Nanobody design against a DUF4286 domain-containing protein

The target, a DUF4286 domain-containing protein: MTRKALLLVHSNAVDGQDDDFNSWYDQVHIPQLLERVPGVVRASRYEASPDRRPLPERYLAVYEIEADDPAAVVKAINKAAAGGELDMSPAMDVSRPPVMALYEPLGGR

The starting nanobody, numbered sequentially along its chain: QVQLVESGGALVQPGGSLRLSCAASGFTISGYNVRWYRQAPGKEREWVAGMVSMNGFTSYEDSVKGRFTISRDDARNTVYLQMNSLKPEDTAVYYCNVDGPGTYWGQGTQVTVSS

Co-folded model of the target and the binder:
């Protein structure tokens, strides 16, 4: 049975490198994920509102997942990264590593 | 100055074991994804194993799964590849790769499994 889920990835850019980070994320990272990881069907990106910043991460990527097992899609993303199938960026701040969280619909079981 | 040095390659008999090391200097590997590749004579370099820095997730090429283990020792700033149940098909030059803020490769270490 195909299930829906959201994968939220909070991250930071290296100080002063936001333009490079956003360009890489939008032009390289997301396209690679959509092309190479079955079950990732849409991606959208957000920046923390300047008026409400309760989290330390400035940027959010929201991936819409459609798969029989959404946790397996997250595993597939990790396998792609481990295999060198996702190009990295020096503009990603690895000293403040990304935080990933998977969410499932409350009402759409 | 960033440097990666692989060591531990040797001639071993089929069924034997070997541990490769990749010592990094000039940076801390904890922020980098780490990988091992190999290249047999006359063949293209192929990915063997990888570890994601963010969460420690490991993955292996199918032919080595269950036989090879990638690991890391942060105190020694070193990546390892433990190779068990070695086969003649594992004969290759093995390369360490780290990937993160920069991308670096070692010079390689020769593993020969006699047949």
């Amino acid at each position: 049975m195909t299930r829906k889920a959201l994968l939220l990835v909070h991250s930071n850019a290296v100080d002063g490198q936001d333009d490079d980070f956003n360009s890489w994320y939008d032009q390289v990272h997301i396209p690679q994920l959509l092309e190479r990881v079955p079950g990732v069907v849409r991606a959208s990106r957000y920046e923390a509102s300047p008026d409400r910043r309760p989290l330390p991460e400035r940027y959010l990527a929201v991936y819409e997942i459609e798969a029989d097992d959404p946790a397996a899609v997250v595993k597939a993303i990790n396998k792609a990264a481990a295999g060198g199938e996702l190009d990295m960026s020096p503009a990603m701040d690895v000293s403040r590593p990304p935080v990933m969280a998977l969410y499932e619909p409350l009402g759409g079981r | 100055q960033v440097q990666l040095v692989e060591s531990g390659g040797a001639l071993v008999q089929p069924g034997g074991s070997l541990r490769l090391s990749c010592a990094a200097s000039g940076f801390t590997i904890s922020g980098y994804n780490v990988r091992w590749y190999r290249q047999a004579p006359g063949k293209e370099r192929e990915w063997v194993a990888g570890m994601v820095s963010m969460n420690g997730f490991t993955s292996y090429e199918d032919s080595v799964k269950g036989r090879f283990t990638i690991s890391r020792d942060d105190a020694r700033n070193t990546v390892y590849l433990q190779m068990n149940s070695l086969k003649p098909e594992d004969t290759a030059v093995y390369y360490c790769n780290v990937d993160g803020p920069g991308t670096y490769w070692g010079q390689g270490t020769q593993v020969t499994v006699s047949s």

Every structure and outcome here is a computed prediction, with no measurement behind it.

1. Q: Does the nanobody mutant with S30K and P101G hold the target more tightly than the starting sequence? A: Yes, by prediction. In CDR1, Ser30 has no lasting contact, whereas Lys30 grazes target Val94. In CDR3, Pro101 brushes target Pro90, while Gly101 lightly meets Met88 and Ser89 of the target too. Glycine's flexibility may help the loop settle, though neither change is tested alone. Both enter the parent sequence, the best design so far.

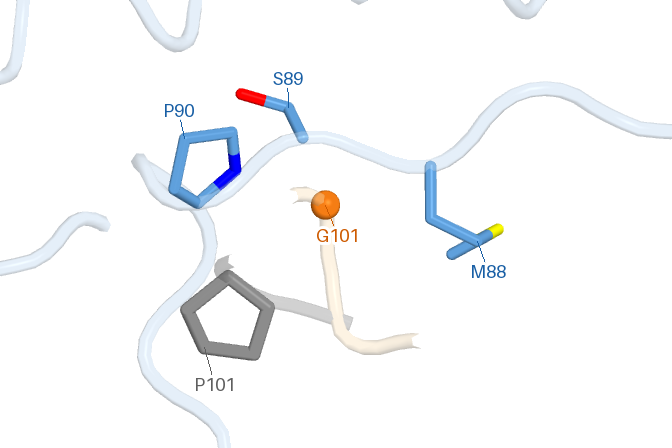
P101G near target Met88, Ser89 and Pro90, with the old binder overlaid on the new pose (old side chain gray, new orange, target residues blue). The close-ups each come from a single predicted structure, whose polar contacts are dashed; the discussion ignores those that don't recur across predictions.

2. Q: How would G102R alter the interaction with the target? A: It would be expected to strengthen it. Nanobody Arg102 only skims target Pro90, as Gly102 does, so the contacts leave the gain unexplained. The change is kept.

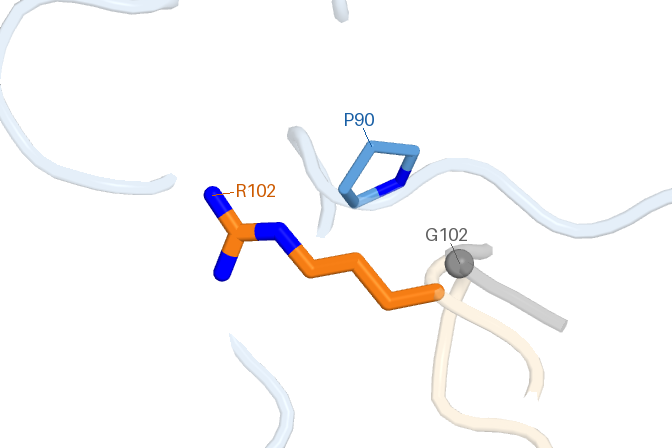
G102R beside target Pro90.

3. Q: The mutant with R35H and D99A binds better than the parent sequence: agree or disagree? A: Disagree; it is predicted to bind far worse. Arg35 in CDR1 hydrogen-bonds to the backbone of target Ala81 and Ala82, at the end of a helix, and the shorter His35 loses the Ala81 bond. In CDR3, Asp99 rests against target Met88, which Ala99 merely grazes. Nanobody Phe57 also shifts from target Lys75 and Lys79 to Ala82. Any of these losses could contribute, and the mutant is dropped.

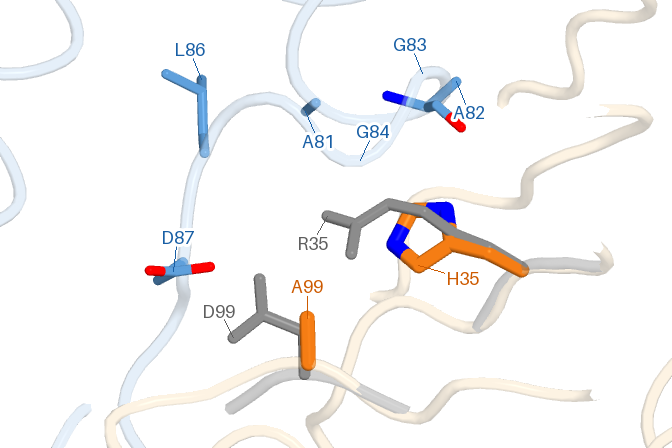
R35H and D99A near target Ala81 to Gly84, Leu86 and Asp87, with the old binder overlaid on the new pose.

4. Q: How is binding affected by N33D? A: Negatively, in the prediction. Asparagine and aspartate at this CDR1 position both make only glancing contact with target Ala81. The change adds a negative charge, but the contacts show no clear cause for the decline. The parent sequence stands.

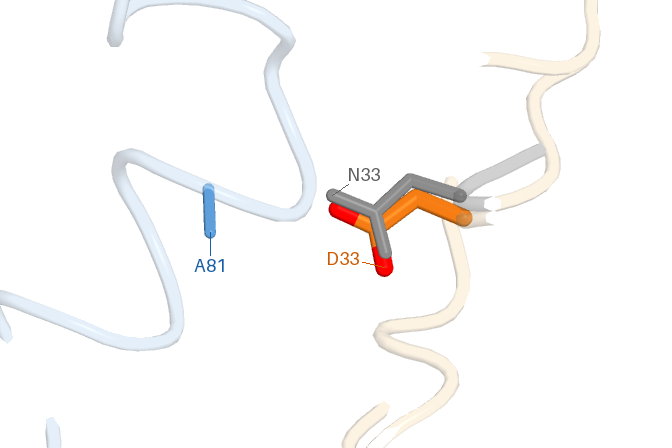
N33D beside target Ala81.

5. Q: Following Y32K and G101P, how does the nanobody compare with the parent sequence? A: Its modelled binding is far worse. Neither Tyr32 nor Lys32 in CDR1 steadily engages the target. Nanobody Pro101 presses on target Pro90, replacing glycine's lighter, broader touch, and nanobody Arg35 and Ser59 gain packing on the target helix. Added contact is therefore no guarantee of improvement. Proline's stiffness or the loss of the aromatic ring may be responsible, and neither change is kept.

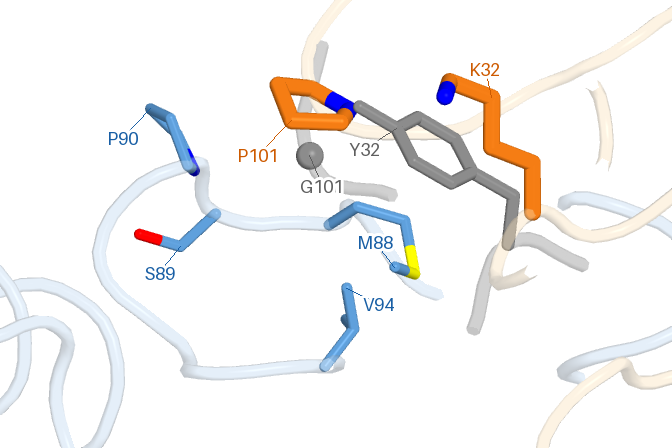
G101P and Y32K with target Met88, Ser89, Pro90 and Val94.

6. Q: Is binding diminished in the mutant with M54S, D99E and G101P? A: Yes, predicted binding falls sharply. Met54 in CDR2 lies against target Pro98 and Met100, while the small Ser54 just reaches target Pro97 and Pro98. In CDR3, Glu99 preserves the contact with target Met88, and Pro101 again leans on target Pro90. Sharing G101P with the previous mutant makes proline a suspect, without isolating it. The parent sequence stays.

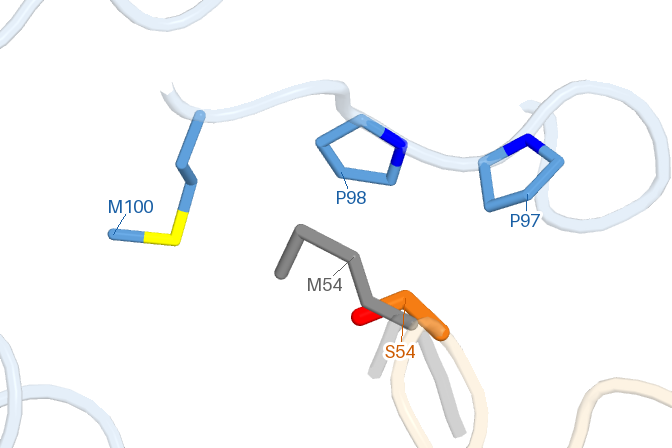
M54S with target Pro97, Pro98 and Met100.

7. Q: Does the R35K mutant hold on to the target more tightly? A: Seemingly not; its computed grip loosens greatly. Lysine keeps the positive charge but loses the hydrogen bonds to the backbone of target Ala81 and Ala82, only brushing target Ala82 and Gly84. This suggests that charge is not enough: arginine's flat guanidinium group can donate to neighbouring carbonyls in a geometry lysine cannot copy. The nanobody keeps Arg35.

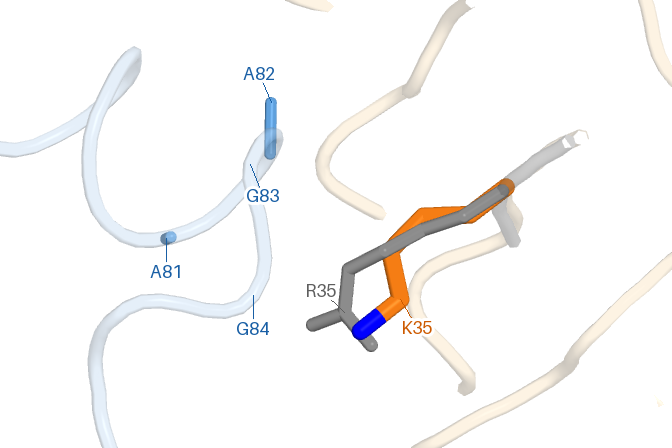
R35K with target Ala81, Ala82, Gly83 and Gly84.

8. Q: How would G50F, F57E and S59K alter the interaction? A: They would weaken it severely, by prediction, and the mutant cannot be placed reliably on the target. In the parent sequence's CDR2, Phe57 lies across target Lys75, Asn78 and Lys79, while Gly50 and Ser59 sit near target Ala82. Glutamate might seem a good partner for lysines, but it gives up a ring suited to their hydrocarbon stems. The larger residues at 50 and 59 may also crowd the helix. All are discarded.

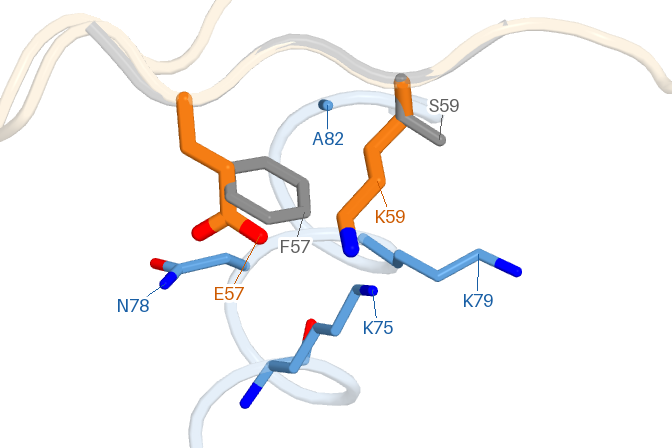
F57E and S59K, overlaid on the earlier design's pose, with target Lys75, Asn78, Lys79 and Ala82.

9. Q: M51W, V52W and F57L together make a better binder: agree or disagree? A: Disagree; modelled binding is much poorer, with no trustworthy arrangement of the complex. In the parent sequence, Val52 fits against target Ala81 and Ala82, and Met51 grazes the latter. Tryptophans may be too bulky for so close an approach, and leucine may cover the helix less well than nanobody Phe57. None is carried forward.

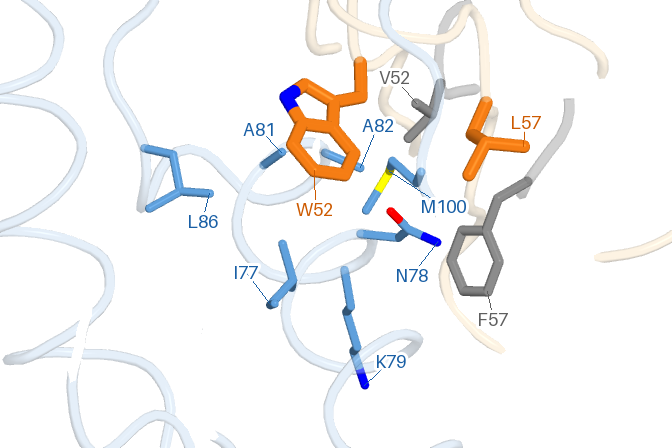
V52W and F57L with target residues including Asn78, Lys79, Ala81 and Ala82.

10. Q: How is binding affected by N33K and N55G? A: Very negatively, the prediction says, and the binding mode becomes uncertain. Glycine removes the amide through which Asn55 in CDR2 hydrogen-bonds to target Asn78. Lysine puts a long, charged side chain where nanobody Asn33 skims target Ala81. Either could be costly, and both are rejected.

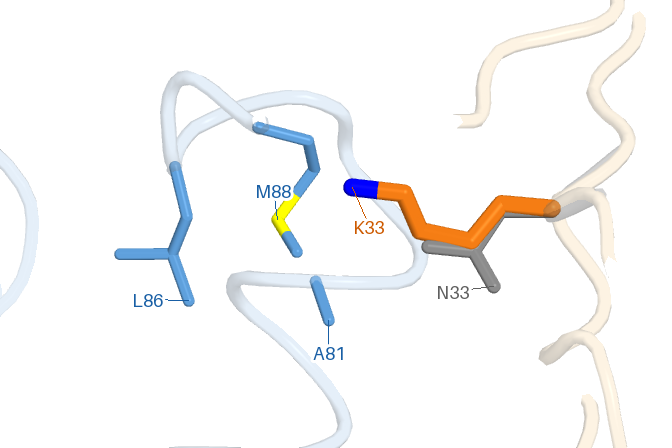
N33K, overlaid on the earlier design's pose, with target Ala81, Leu86 and Met88.

11. Q: Following R35L, how does the mutant compare with the parent sequence? A: It is expected to bind far worse. Leucine nestles against target Gly83 and Gly84, but its side chain cannot hydrogen-bond to target Ala81 or Ala82. Nanobody Phe57 also loses target Lys75, and nanobody Asp99 comes near the similarly negative target Asp87. Nonpolar contact seems a poor substitute for arginine's bonds, and the change is dropped.

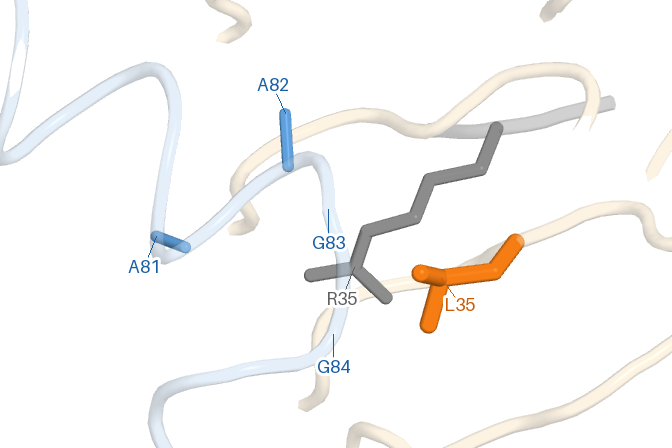
R35L with target Ala81 to Gly84.

12. Q: Is binding diminished in the mutant with N33R, R35Y and D99G? A: Yes, heavily, by prediction, and no dependable pose emerges. The nanobody gives up the arginine that bonds to the target backbone and the aspartate that meets target Met88. A new arginine at nearby position 33 apparently cannot compensate. The parent sequence is retained.

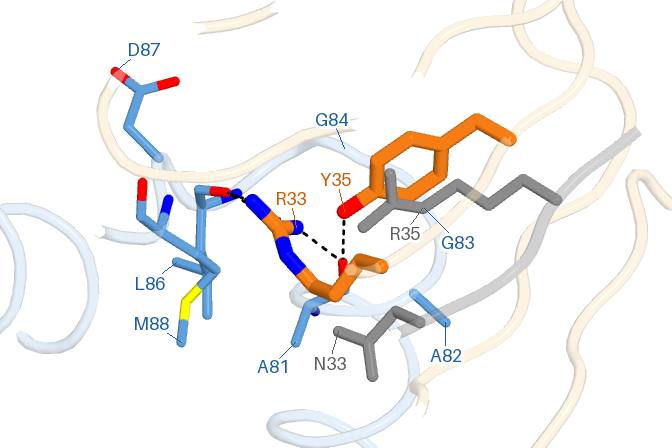
R35Y and N33R with target Ala81 to Gly84 and Leu86 to Met88.

13. Q: Does the mutant with G31Q, Y32H and G101F grip the target more tightly? A: Seemingly not; its modelled hold is much looser. CDR1 gains contacts: where Gly31 only grazes target Val94, Gln31 hydrogen-bonds to the backbone of target Pro90 and Met92, and His32 joins it against that proline. However, nanobody Phe101 loses glycine's light contacts, and nanobody Arg35, though still against the helix, no longer bonds to target Ala81 and Ala82. The new bonds may come at the expense of more valuable ones. The mutant is set aside.

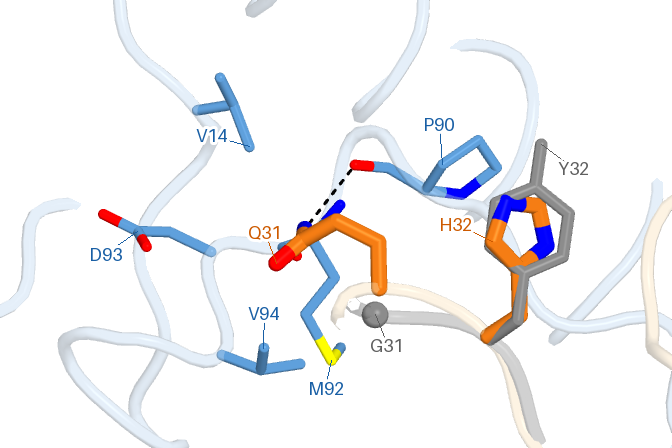
G31Q and Y32H near target Pro90, Met92 and Val94, with the old binder overlaid on the new pose.

14. Q: How would N33D, M54S and T103N alter the interaction? A: They are predicted to strengthen it. Nanobody Asp33 brushes target Ala81 as asparagine does, nanobody Ser54 keeps target Pro98 but gives up Met100, and CDR3 position 103 has no stable contact before or after. These contacts do not explain the gain. N33D alone is unfavourable in mutant 4, and M54S belongs to the poorly faring mutant 6, so context may matter; T103N is never tested alone. All three join the parent sequence.

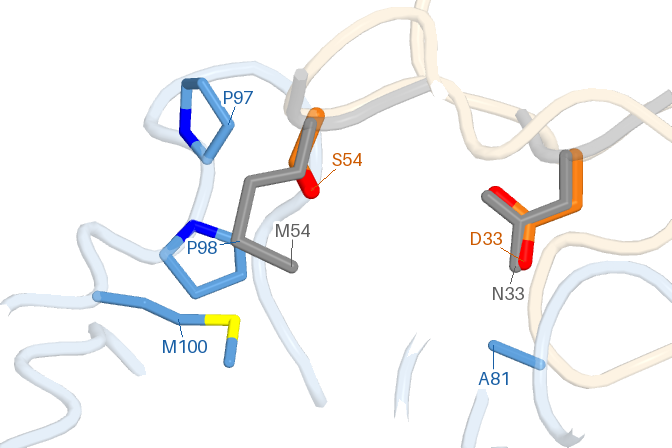
M54S and N33D with target Ala81, Pro97, Pro98 and Met100.

15. Q: G31K with G101N improves on this new parent sequence: agree or disagree? A: Disagree; computed binding is far weaker. Nanobody position 31 trades a faint contact with target Val94 for faint ones with Ser89 and Pro90, while nanobody Asn101 retains only a touch on target Met88. Nanobody Tyr32 and Asp33 gain packing on target Pro90 and Met88, respectively. The contacts offer little explanation, though the loops may need glycine's freedom. Both glycines stay.

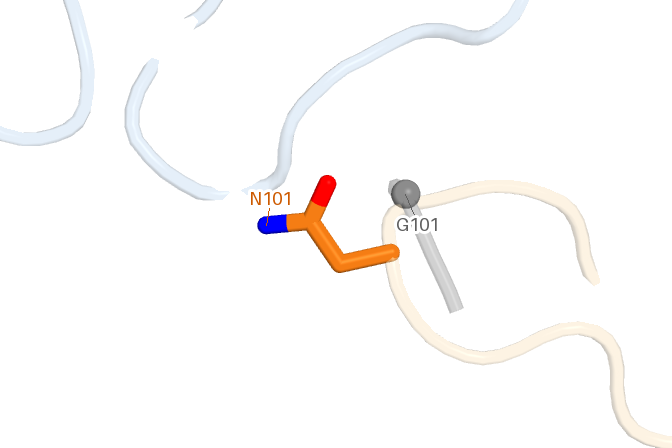
G101N, with the old binder overlaid on the new pose and no target residue near enough to draw.

16. Q: How is binding affected by R35I? A: Negatively, with a large predicted loss and no reliable placement on the target. Isoleucine is branched and nonpolar, with no side-chain donor for the backbone of target Ala81 and Ala82. As with lysine and leucine, losing those bonds is the likely cause. The change is rejected.

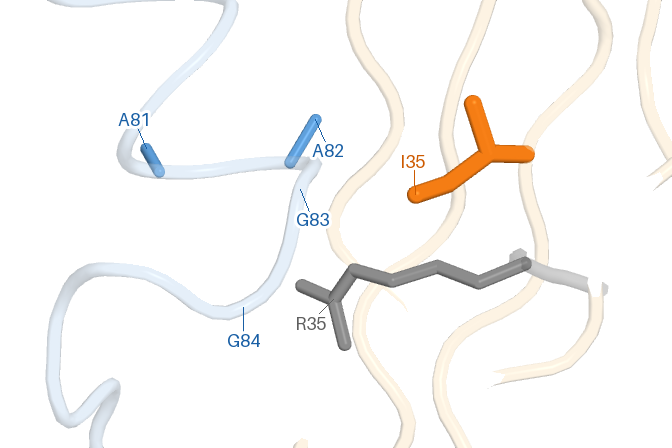
R35I with target Ala81 to Gly84.

17. Q: Following V52L, S59W and G101F, how does the mutant compare with the parent sequence? A: It is predicted to bind much worse, and its pose is unresolved. Each change enlarges a nanobody residue close to the target: Val52 by target Ala81 and Ala82, Ser59 by target Lys79 and Ala82, and Gly101 by target Met88 to Pro90. Crowding is plausible, but cannot be assigned to one site. None is kept.

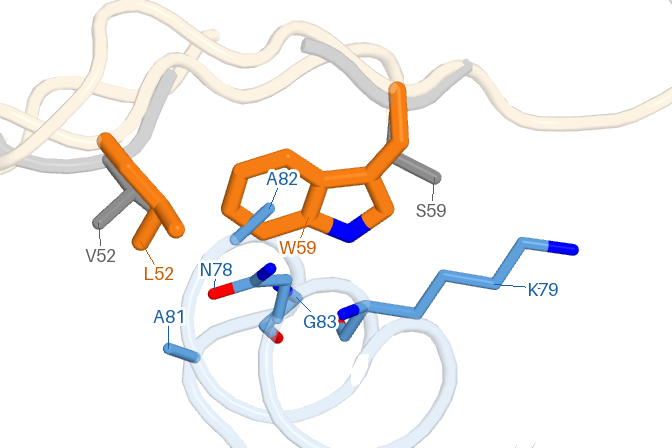
V52L and S59W, overlaid on the earlier design's pose, with target Asn78, Lys79 and Ala81 to Gly83.

18. Q: Is binding diminished in the mutant with F57Q, G101R and R102H? A: Yes, the predicted loss is large, and the model of the complex is too uncertain to read. The nanobody loses its ring against target Lys75, Asn78 and Lys79, its flexible glycine near target Pro90, and the arginine favoured in mutant 2. Each may contribute, and the parent sequence stands.

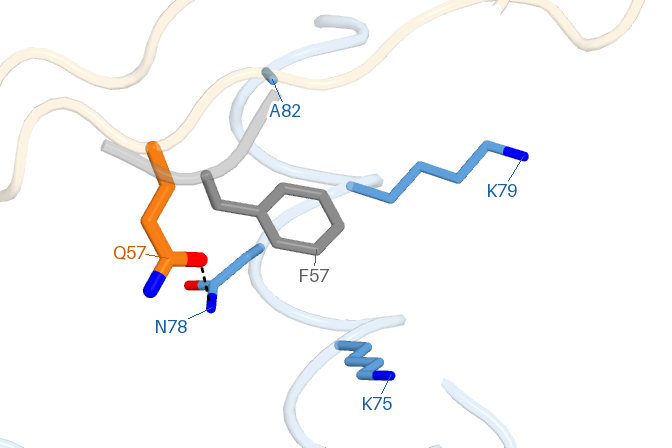
F57Q with target Lys75, Asn78, Lys79 and Ala82.

The best design overall is mutant 14, carrying S30K, N33D, M54S, P101G, G102R and T103N. It is predicted to bind far better than the starting nanobody, with a confidently modelled interface.

Its sequence: QVQLVESGGALVQPGGSLRLSCAASGFTIKGYDVRWYRQAPGKEREWVAGMVSSNGFTSYEDSVKGRFTISRDDARNTVYLQMNSLKPEDTAVYYCNVDGGRNYWGQGTQVTVSS

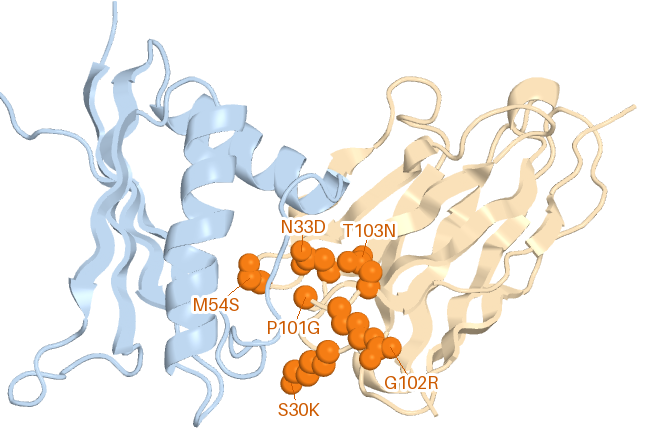
The final complex, with the target pale blue, the nanobody pale orange and side chains that differ from the start as orange spheres.

What does this target want from a binder? The predictions favour a close fit to its helix from Lys75 to Gly83, with hydrogen-bond donors at the helix end. Nanobody Arg35 bonds to the backbone of target Ala81 and Ala82, and framework Trp47, never varied, bonds to that of Ala82. In CDR2, compact Val52 meets those alanines, the amide of Asn55 bonds to target Asn78, aromatic Phe57 covers target Lys75, Asn78 and Lys79, and small Ser54 rests on target Pro98. In CDR3, the predictions prefer Gly101 and Arg102 despite their slight contacts.

Above all, the predictions argue against replacing nanobody Arg35, even with lysine. More tentatively, since the changes come in groups, they disfavour extra bulk at nanobody positions 50 to 52 and 59, and the loss of Gly31, Asn55, Phe57 or Gly101. Nanobody Lys65 ends up near target Lys79, a possible repulsion that remains untested.